# A helical minibinder on a DUF4254 protein

The surface we are looking at today was made of short stretches of helix and the loops around them, with a nonpolar middle and acidic side chains along its edges. It belonged to our target, a DUF4254 domain-containing protein from Alphaproteobacteria, and an 85-residue minibinder lay across it. All the structures and binding effects here were computed, not measured, so any of them may be mistaken.

The target sequence, possibly a single domain of the protein: MPKDLFHVAPAATFLVANCTALDNAALLLGGPAAQKRLRKLVDELTTAPMLTRRHHRELDALEDLLSLRHVHDEDRIEAARFAAIDPCDPVVEDICMLLDGLQEARKQEIWLV

The starting binder: SKTAERKVEFLLEKALLIAAQFIKSGGSVDDAKRELEELFNKFKRSSNDPEVVRLADEEKEELIEIIEEAFERHDRRRRRRRRRR

Co-folded model of the target and the binder:
Amino acid sequence: MPKDLFHVAPAATFLVANCTALDNAALLLGGPAAQKRLRKLVDELTTAPMLTRRHHRELDALEDLLSLRHVHDEDRIEAARFAAIDPCDPVVEDICMLLDGLQEARKQEIWLV
Amino acid sequence: SKTAERKVEFLLEKALLIAAQFIKSGGSVDDAKRELEELFNKFKRSSNDPEVVRLADEEKEELIEIIEEAFERHDRRRRRRRRRR
Repeated sequence: MPKDLFHVAPAATFLVANCTALDNAALLLGGPAAQKRLRKLVDELTTAPMLTRRHHRELDALEDLLSLRHVHDEDRIEAARFAAIDPCDPVVEDICMLLDGLQEARKQEIWLV
Repeated sequence: SKTAERKVEFLLEKALLIAAQFIKSGGSVDDAKRELEELFNKFKRSSNDPEVVRLADEEKEELIEIIEEAFERHDRRRRRRRRRR
């Protein structure tokens, strides 16, 4: 069976299941470059037999984006984008739920691998 | 709930950004506090989750103390710069 030949990472499952919402969040929080970076990661994870060190760095970057780690760094695009977001916008809850899901999926990944 | 906590954290990051902008522009702590009160009130009115409202109220008290300290630190730096002339 194909599943017996490959380990499907929980983070990959999460990204595929939520790719539309993540695509919108990445564009909002980090602009077109972040959006393209996310799409590339999704594509790579759907065919990867296991997560590499580079994949973990890309997941770290996605988590940093969703968790607003760099929104106070004026040299980064996240600062200007975050400044424009209304905290009352329903999208804020979407971002919060995506972060929670990503962190939960990554927690399961460490355990399994 | 975890989502309620994360929503309030988002609000706190916005509040800190606004306070930093007031400090950078030479604005007053009183104006910053008024702006933050408006932000928190708008946020609470937009929420249907009483846990979010409760957490926002709790975090606001700590935030105001942090903001006051940040303005005092900035004022100390301005006084030092004036003495260097």

The binder's first helix ran from the target's Asp100, over Leu68 and Phe82, to Glu74. Its second helix met the target loop carrying Asp86, Pro87 and Cys88. A script chose the mutations, and each design was built on and compared with the best one so far, which I'll call the working design. Mutations always refer to the binder.

## The start of the first helix

Let's begin with Arg6Met, Phe10Asp and Ser46Thr, made together. Arg6 had lain along the target's Cys96 and Leu99, with a salt bridge to Asp100 and a hydrogen bond to Gln103. Phe10 had sat among Leu68, Phe82, Ile85, Pro87 and Val92, and Ser46 had rested on Cys88. This design ranked far worse, and the binder could no longer be placed reliably. A carboxylate in Phe10's nonpolar surroundings is the obvious suspect, since burying a charge is costly, but the other mutations may have contributed.

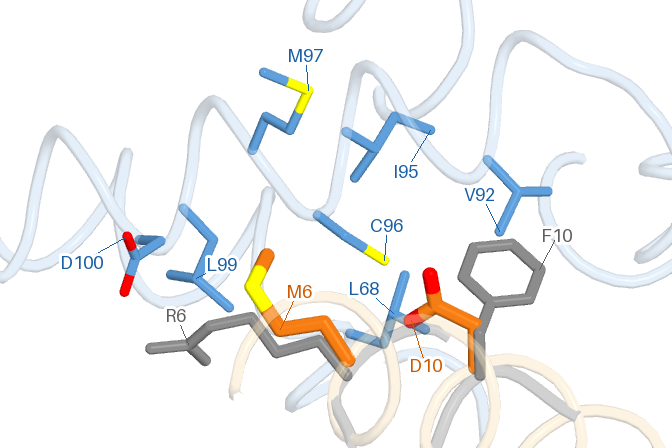
Phe10Asp and Arg6Met are laid onto the earlier pose near Leu68, Val92, Cys96 and Asp100, with old side chains gray, new ones orange and target residues blue. Dashes in these pictures mark polar contacts in a single prediction; the text goes by what most predictions agree on, which may be fewer bonds.

Next came Thr3Leu, near the tip of the first helix, where the threonine had touched the target's Glu93. It ranked better and became the working design. Leucine kept that contact and also reached Cys96 and Met97. Those sulfur-containing side chains are good partners for a hydrocarbon, so the gain probably came from covering nonpolar surface beyond threonine's reach.

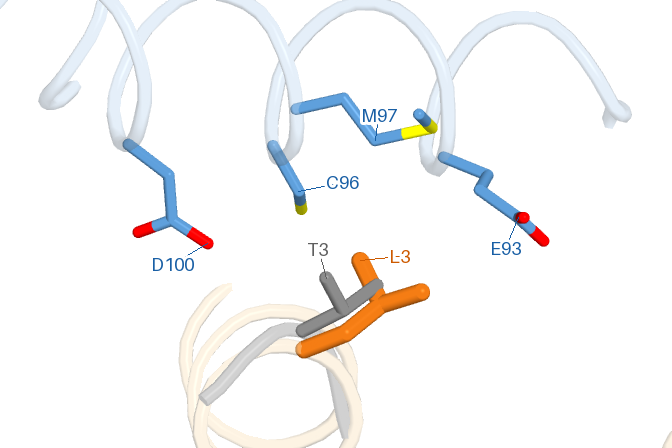
Thr3Leu is shown with the target's Glu93, Cys96, Met97 and Asp100.

Then we had Lys7Asp, Phe10Ile and Lys42Tyr. Lys7 had formed a salt bridge with the target's Glu93, Phe10 had occupied the nonpolar middle, and Lys42 had paired with Asp86 while leaning on Cys88. The combination ranked far worse, with no dependable bound arrangement. It removed positive charges facing acidic residues, put a negative one near Glu93, and shrank the central side chain. Any of these could have hurt.

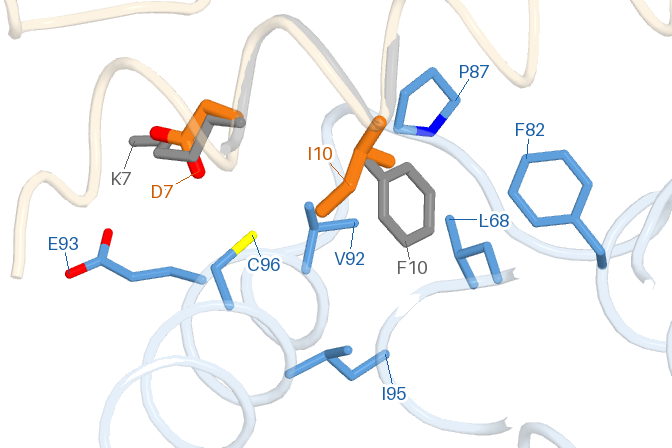
Phe10Ile and Lys7Asp are laid onto the earlier pose beside the target's Leu68, Phe82, Val92 and Glu93.

## Around Glu74, Phe82 and Pro87

Farther along the first helix, Lys24Tyr replaced a lysine that had made a salt bridge with the target's Glu74. The design ranked worse. Tyrosine found no lasting partner, and the binder's Leu11 and Leu39 both slipped off Pro87. The charge pair at this edge may have helped hold the whole binder in position.

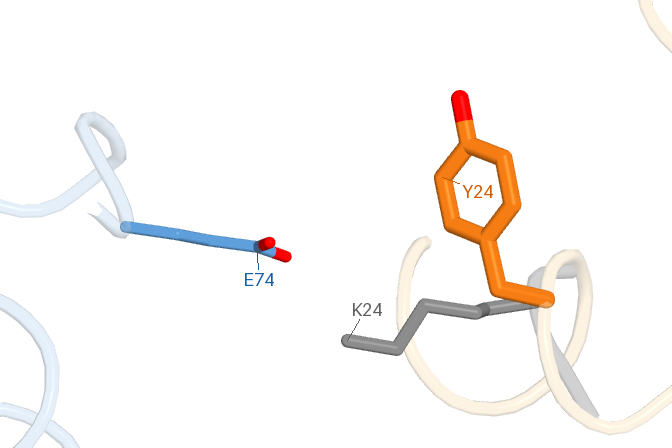
Lys24Tyr is shown with the target's Glu74.

What about Leu11Ala, at a leucine that had rested against the target's Pro87? That also ranked worse. Alanine only grazed the proline, presumably because a methyl group was too short to cover its nonpolar ring.

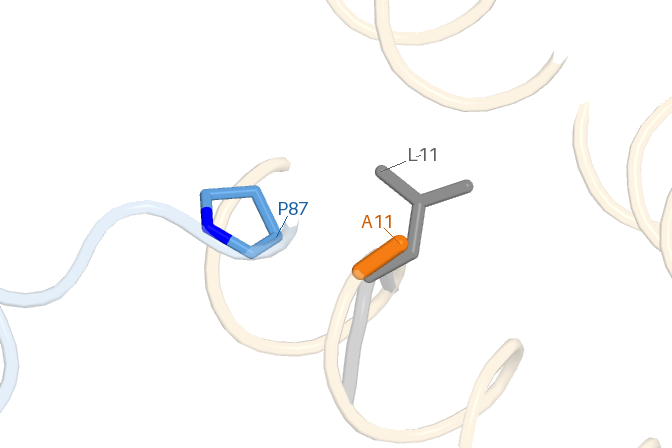
Leu11Ala is shown with the target's Pro87.

The following design combined Glu13Asp, Leu16Met and Leu39Lys. Glu13 had lain against the target's Leu68 and Phe82 and hydrogen-bonded to His72. Leu16 had just brushed His72, and Leu39 had touched Pro87. The result ranked far worse. Aspartate kept the hydrogen bond and Phe82 but lost Leu68, methionine settled against His72, and lysine hardly met Pro87. Thinner nonpolar contact at Leu68 and Pro87 is a plausible explanation, though we can't divide the blame.

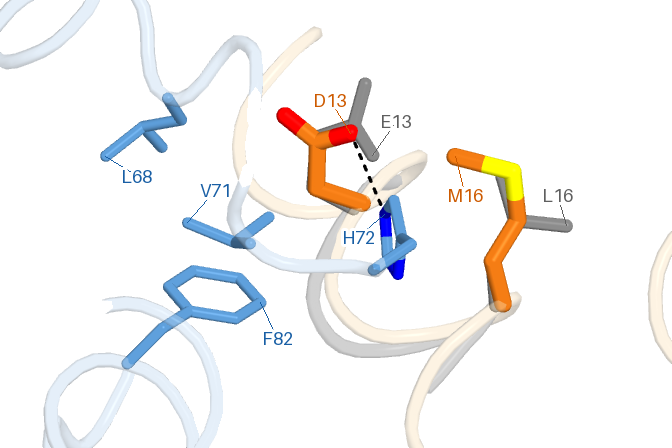
Glu13Asp and Leu16Met are shown with the target's Leu68, Val71, His72 and Phe82.

Now consider Leu11Phe with Lys14Arg. Leu11 had been on the target's Pro87. Lys14 had stretched over Phe82 and Pro87 to hydrogen-bond with the backbone of Phe82, Ala83 and Ile85, where a helix gave way to a loop. This pair ranked worse. Phenylalanine still touched Pro87, and arginine kept the backbone bonds and added contact with Ala83. Elsewhere, the binder's Phe10 gained Ile95 and Leu17 gained His72, while Phe10 and Phe43 left Pro87. The bulkier residues may have shifted the fit, but the contacts offered no clear explanation.

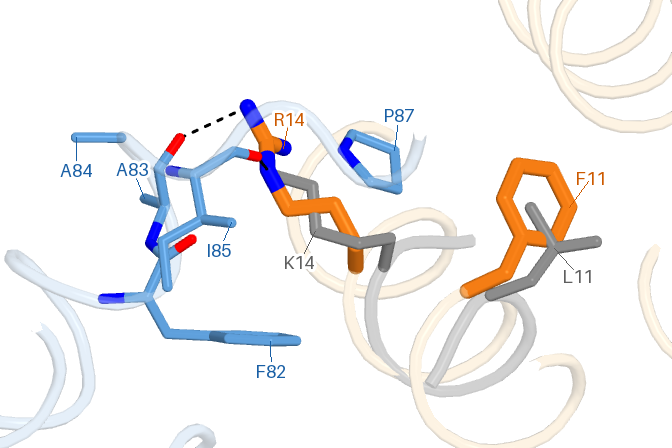
Lys14Arg and Leu11Phe are shown with the target's Phe82, Ala83, Ile85 and Pro87.

Lys14Met changed that same backbone-bonding lysine on its own, and it ranked worse. Methionine lay against the target's Phe82, Ala83 and Pro87, but the hydrogen bonds were gone, and the binder's Phe10 and Leu11 lost Pro87. Carbonyls at the end of a helix are natural partners for an ammonium group, and nonpolar contact apparently could not replace that interaction.

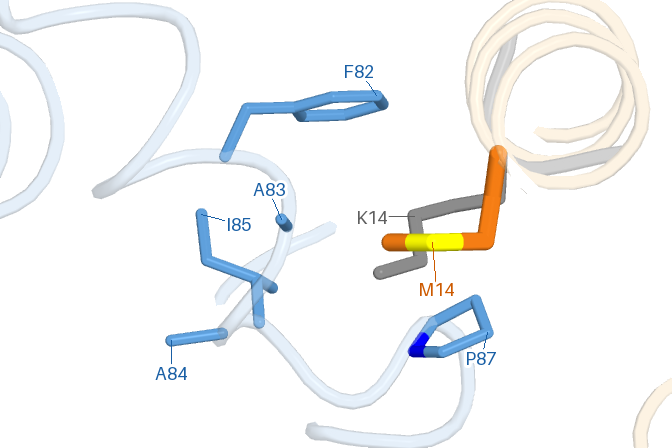
Lys14Met is shown with the target's Phe82, Ala83, Ala84, Ile85 and Pro87.

## The Pro87 loop and its neighbors

Leu16Phe and Phe43Arg came together. Leu16 had been at the fringe of the target's His72, while Phe43, on the second helix, had covered Pro87 and Cys88. They ranked far worse. Position 16 remained marginal, and arginine left the loop for a salt bridge with Glu93. The binder's Lys7 gained contact with Glu93 and Leu3 lost it, while Phe10 and Leu11 came off Pro87. A new salt bridge seems to have been a poor exchange for covering the loop.

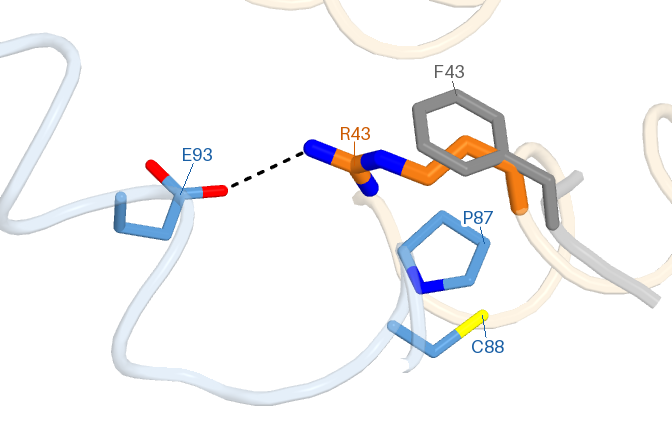
Phe43Arg is shown with the target's Pro87, Cys88 and Glu93.

Leu39Ile and Phe43Asp altered two residues that had shared the target's Pro87, with Phe43 also on Cys88. This design, too, ranked far worse. Isoleucine scarcely reached Pro87 and aspartate scarcely reached Cys88. The binder's Lys7 lost its salt bridge, and Ser46 left Cys88. Aspartate probably suited this spot badly, being small and negative near the acidic Asp86 and Glu93, although its effect was not isolated.

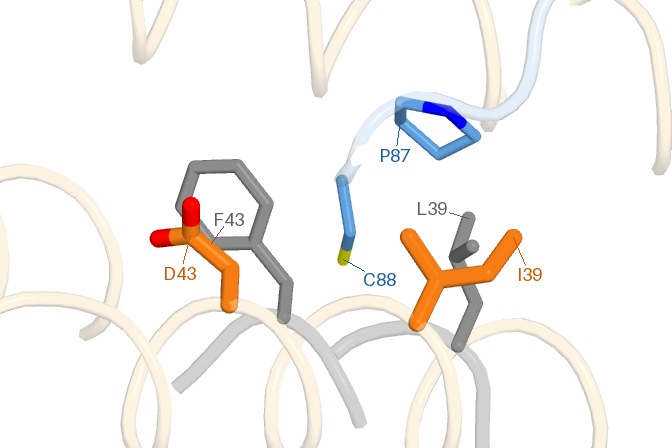
Phe43Asp and Leu39Ile are shown with the target's Pro87 and Cys88.

Lys14Val returned to the lysine that had bonded to the backbone just before this loop. It ranked far worse. Valine touched the target's Phe82 and Pro87 without making hydrogen bonds, and the binder's Phe10 traded Pro87 for Ile95. Why a bigger drop than with methionine? Both lacked the charged tip, but valine is also shorter, and its branching near the backbone is less favorable in a helix.

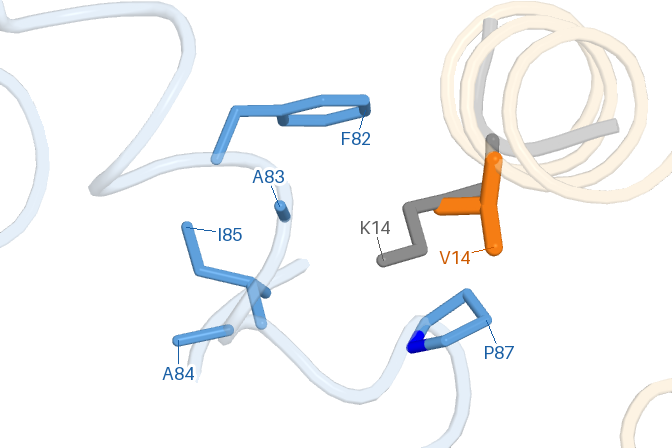
Lys14Val is shown with the target's Phe82, Ala83, Ile85 and Pro87.

## Along the face of the first helix

Arg6Tyr was paired with Leu17Asn. Arg6 had engaged the target's Cys96, Leu99, Asp100 and Gln103, and Leu17 had rested on Phe82 and Ala83. The design ranked worse. Tyrosine turned toward Leu68, Val92 and Ile95, kept Cys96 and Leu99, and hydrogen-bonded to the backbone of Leu66. Asparagine bonded to His72. The binder's Lys2 gained a salt bridge with Asp100 and Glu13 pressed closer to His72, but Leu11 and Leu39 left Pro87. The new contacts perhaps failed to repay those given up by Arg6 and Leu17.

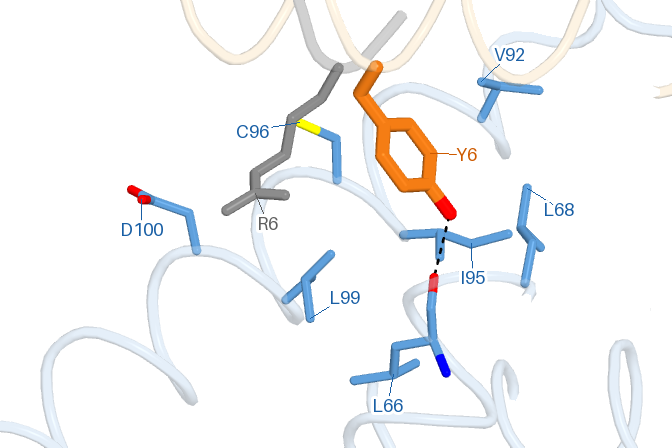
Arg6Tyr is shown with the target's Leu66, Leu68, Val92, Cys96 and Asp100.

Lys7Ser and Leu17Val replaced the partner of the target's Glu93 and the leucine on Phe82 and Ala83. Together they ranked far worse, and no trustworthy placement emerged. Shortening side chains at well-separated points may have loosened the helix. Both designs that changed Lys7 fared this way, which suggests its salt bridge mattered, but neither changed it alone.

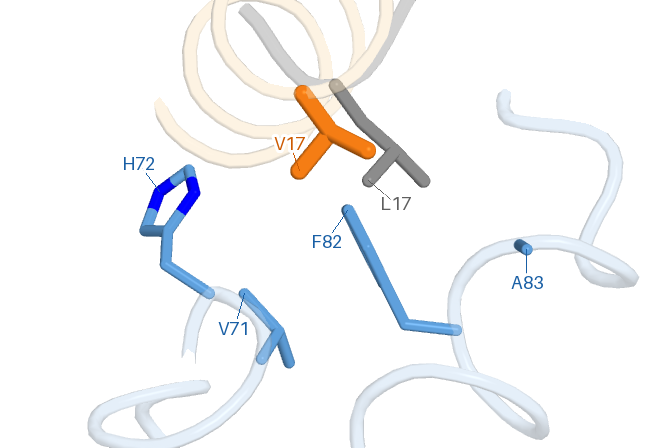
Leu17Val is shown with the target's Val71, His72, Phe82 and Ala83.

Now take Arg6His with Phe10Trp. Arg6 had been salt-bridged to the target's Asp100 and bonded to Gln103, and Phe10 had sat in the hollow around Leu68, Phe82 and Val92. This design ranked better, and both mutations entered the working design. Histidine gave up the salt bridge but stayed against Cys96, Leu99 and Asp100 and kept the Gln103 bond. Tryptophan held Leu68, Phe82, Ile85 and Val92, let go of Pro87, and reached Leu29 and Ile95. The larger ring probably filled the hollow more completely, though histidine may share the credit. Notice that the gain came even as the binder's Leu3 left Glu93 and Leu11 and Leu39 left Pro87.

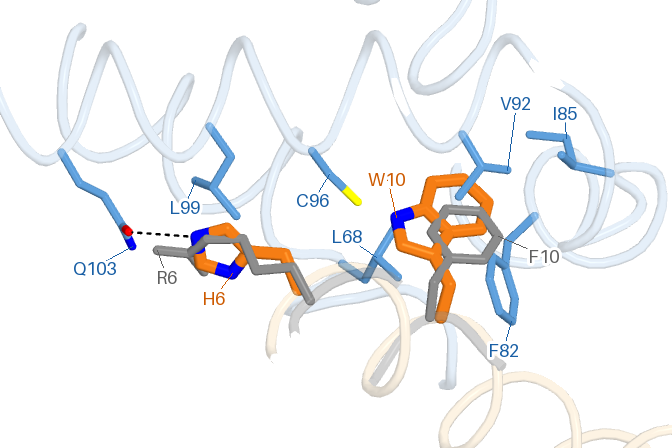
Phe10Trp and Arg6His are shown with the target's Leu68, Phe82, Val92, Leu99 and Gln103.

On that background came Leu17Tyr, at the leucine touching the target's Phe82 and Ala83. It ranked about the same, so the working design kept leucine. Tyrosine touched Ala83 alone, suggesting that this position had room for a ring but gained little from it.

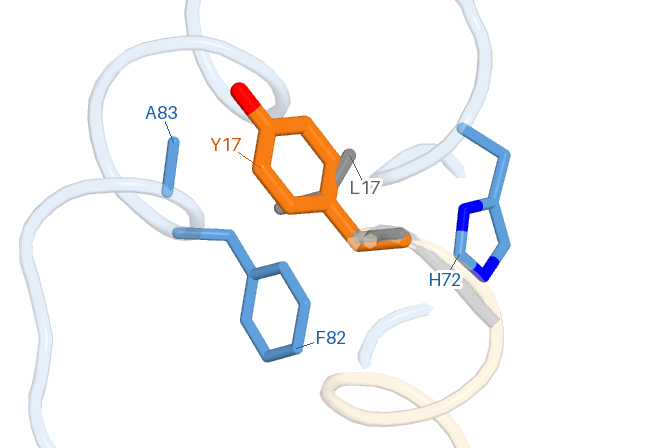
Leu17Tyr is shown with the target's His72, Phe82 and Ala83.

## The rim of the interface

Leu3Ser and Lys24Arg changed opposite ends of the first helix, where Leu3 had covered the target's Cys96 and Met97 and Lys24 had paired with Glu74. The pair ranked worse. Arginine preserved the salt bridge, whereas serine only skimmed its neighbors, and the binder's Glu13 lost Leu68. Position 3 is the likelier cause, consistent with leucine's earlier advantage over threonine.

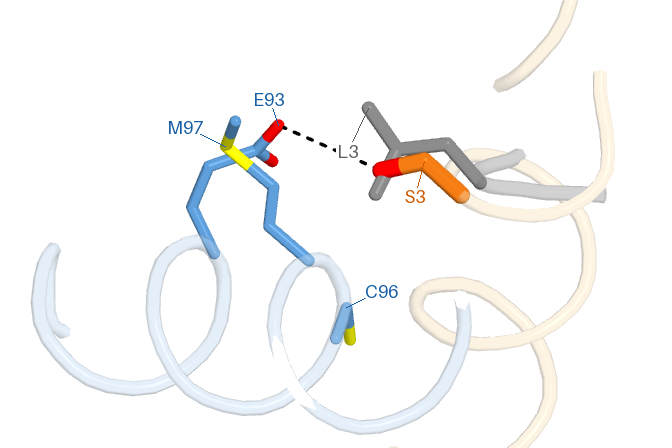
Leu3Ser is shown with the target's Glu93, Cys96 and Met97.

On the second helix, Lys42His and Phe43Met replaced the lysine on the target's Asp86 and Cys88 and the ring over Pro87 and Cys88. This ranked worse as well. Histidine kept Cys88 but lost the salt bridge, and methionine kept the phenylalanine's partners. The missing charge pair could explain it, as could exchanging a flat ring for a flexible chain.

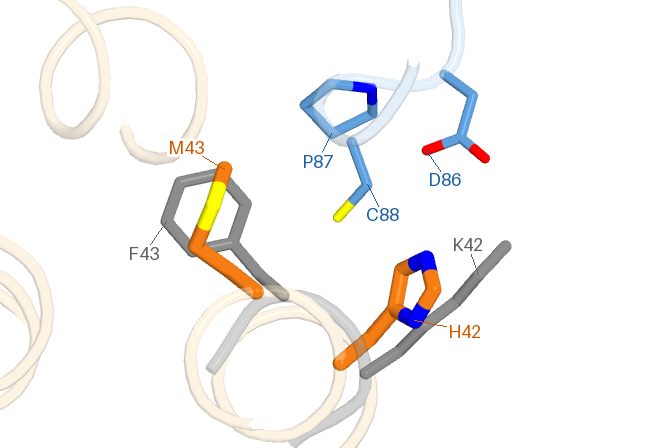
Phe43Met and Lys42His are shown with the target's Asp86, Pro87 and Cys88.

Glu13Leu, Leu17Tyr and Glu62Gly were made together. Glu13 had touched the target's Leu68 and Phe82 and bonded to His72, Leu17 had touched Phe82 and Ala83, and Glu62, on the third helix, had made no sustained contact. The design ranked better, and all three were kept. Leu13 held Leu68 and Phe82 without the hydrogen bond, Tyr17 touched Ala83, and Gly62 stayed clear of the target. The binder's Ser1 and the backbone of Lys2 gained hydrogen bonds to Asp100. Since Leu17Tyr alone had changed little, a better nonpolar match at position 13 is the most plausible reason, though an indirect effect of Gly62 remains possible.

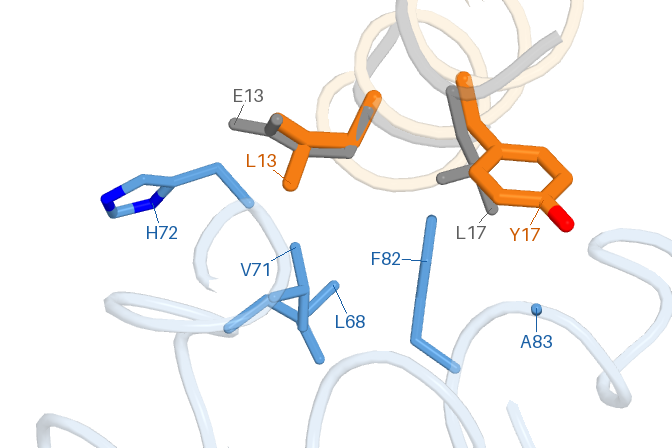
Glu13Leu and Leu17Tyr are shown with the target's Leu68, His72, Phe82 and Ala83.

## The whole interface

That design was the best overall. It carried Thr3Leu, Arg6His, Phe10Trp, Glu13Leu, Leu17Tyr and Glu62Gly, ranked far better than the start, and had a confidently predicted interface.

Its sequence: SKLAEHKVEWLLLKALYIAAQFIKSGGSVDDAKRELEELFNKFKRSSNDPEVVRLADEEKEGLIEIIEEAFERHDRRRRRRRRRR

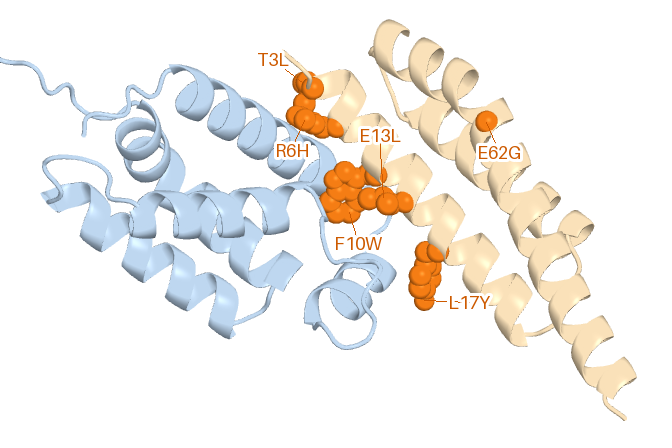
The final complex shows the target in pale blue and the binder in pale orange, with side chains that differ from the start as orange spheres.

So what did this target want? The predictions favored a large aromatic at binder position 10, in the hollow lined by the target's Leu29, Leu68, Phe82, Ile85, Val92 and Ile95. Around it they favored leucine at 3 over Cys96 and Met97, leucine at 13 against Leu68 and Phe82, and phenylalanine at 43 over Pro87 and Cys88. Histidine at 6, bonded to Gln103, accompanied the tryptophan, and position 17 accepted leucine or tyrosine.

They also favored lysine at 14 for the backbone of Phe82, Ala83 and Ile85, and positive side chains at 7, 24 and 42 facing Glu93, Glu74 and Asp86. The things to avoid, by these predictions, were a nonpolar residue at 14, loss of those salt bridges, small side chains at 3 or 11, and charge at 10 or 43, bearing in mind that several of these lessons came from mutations made together.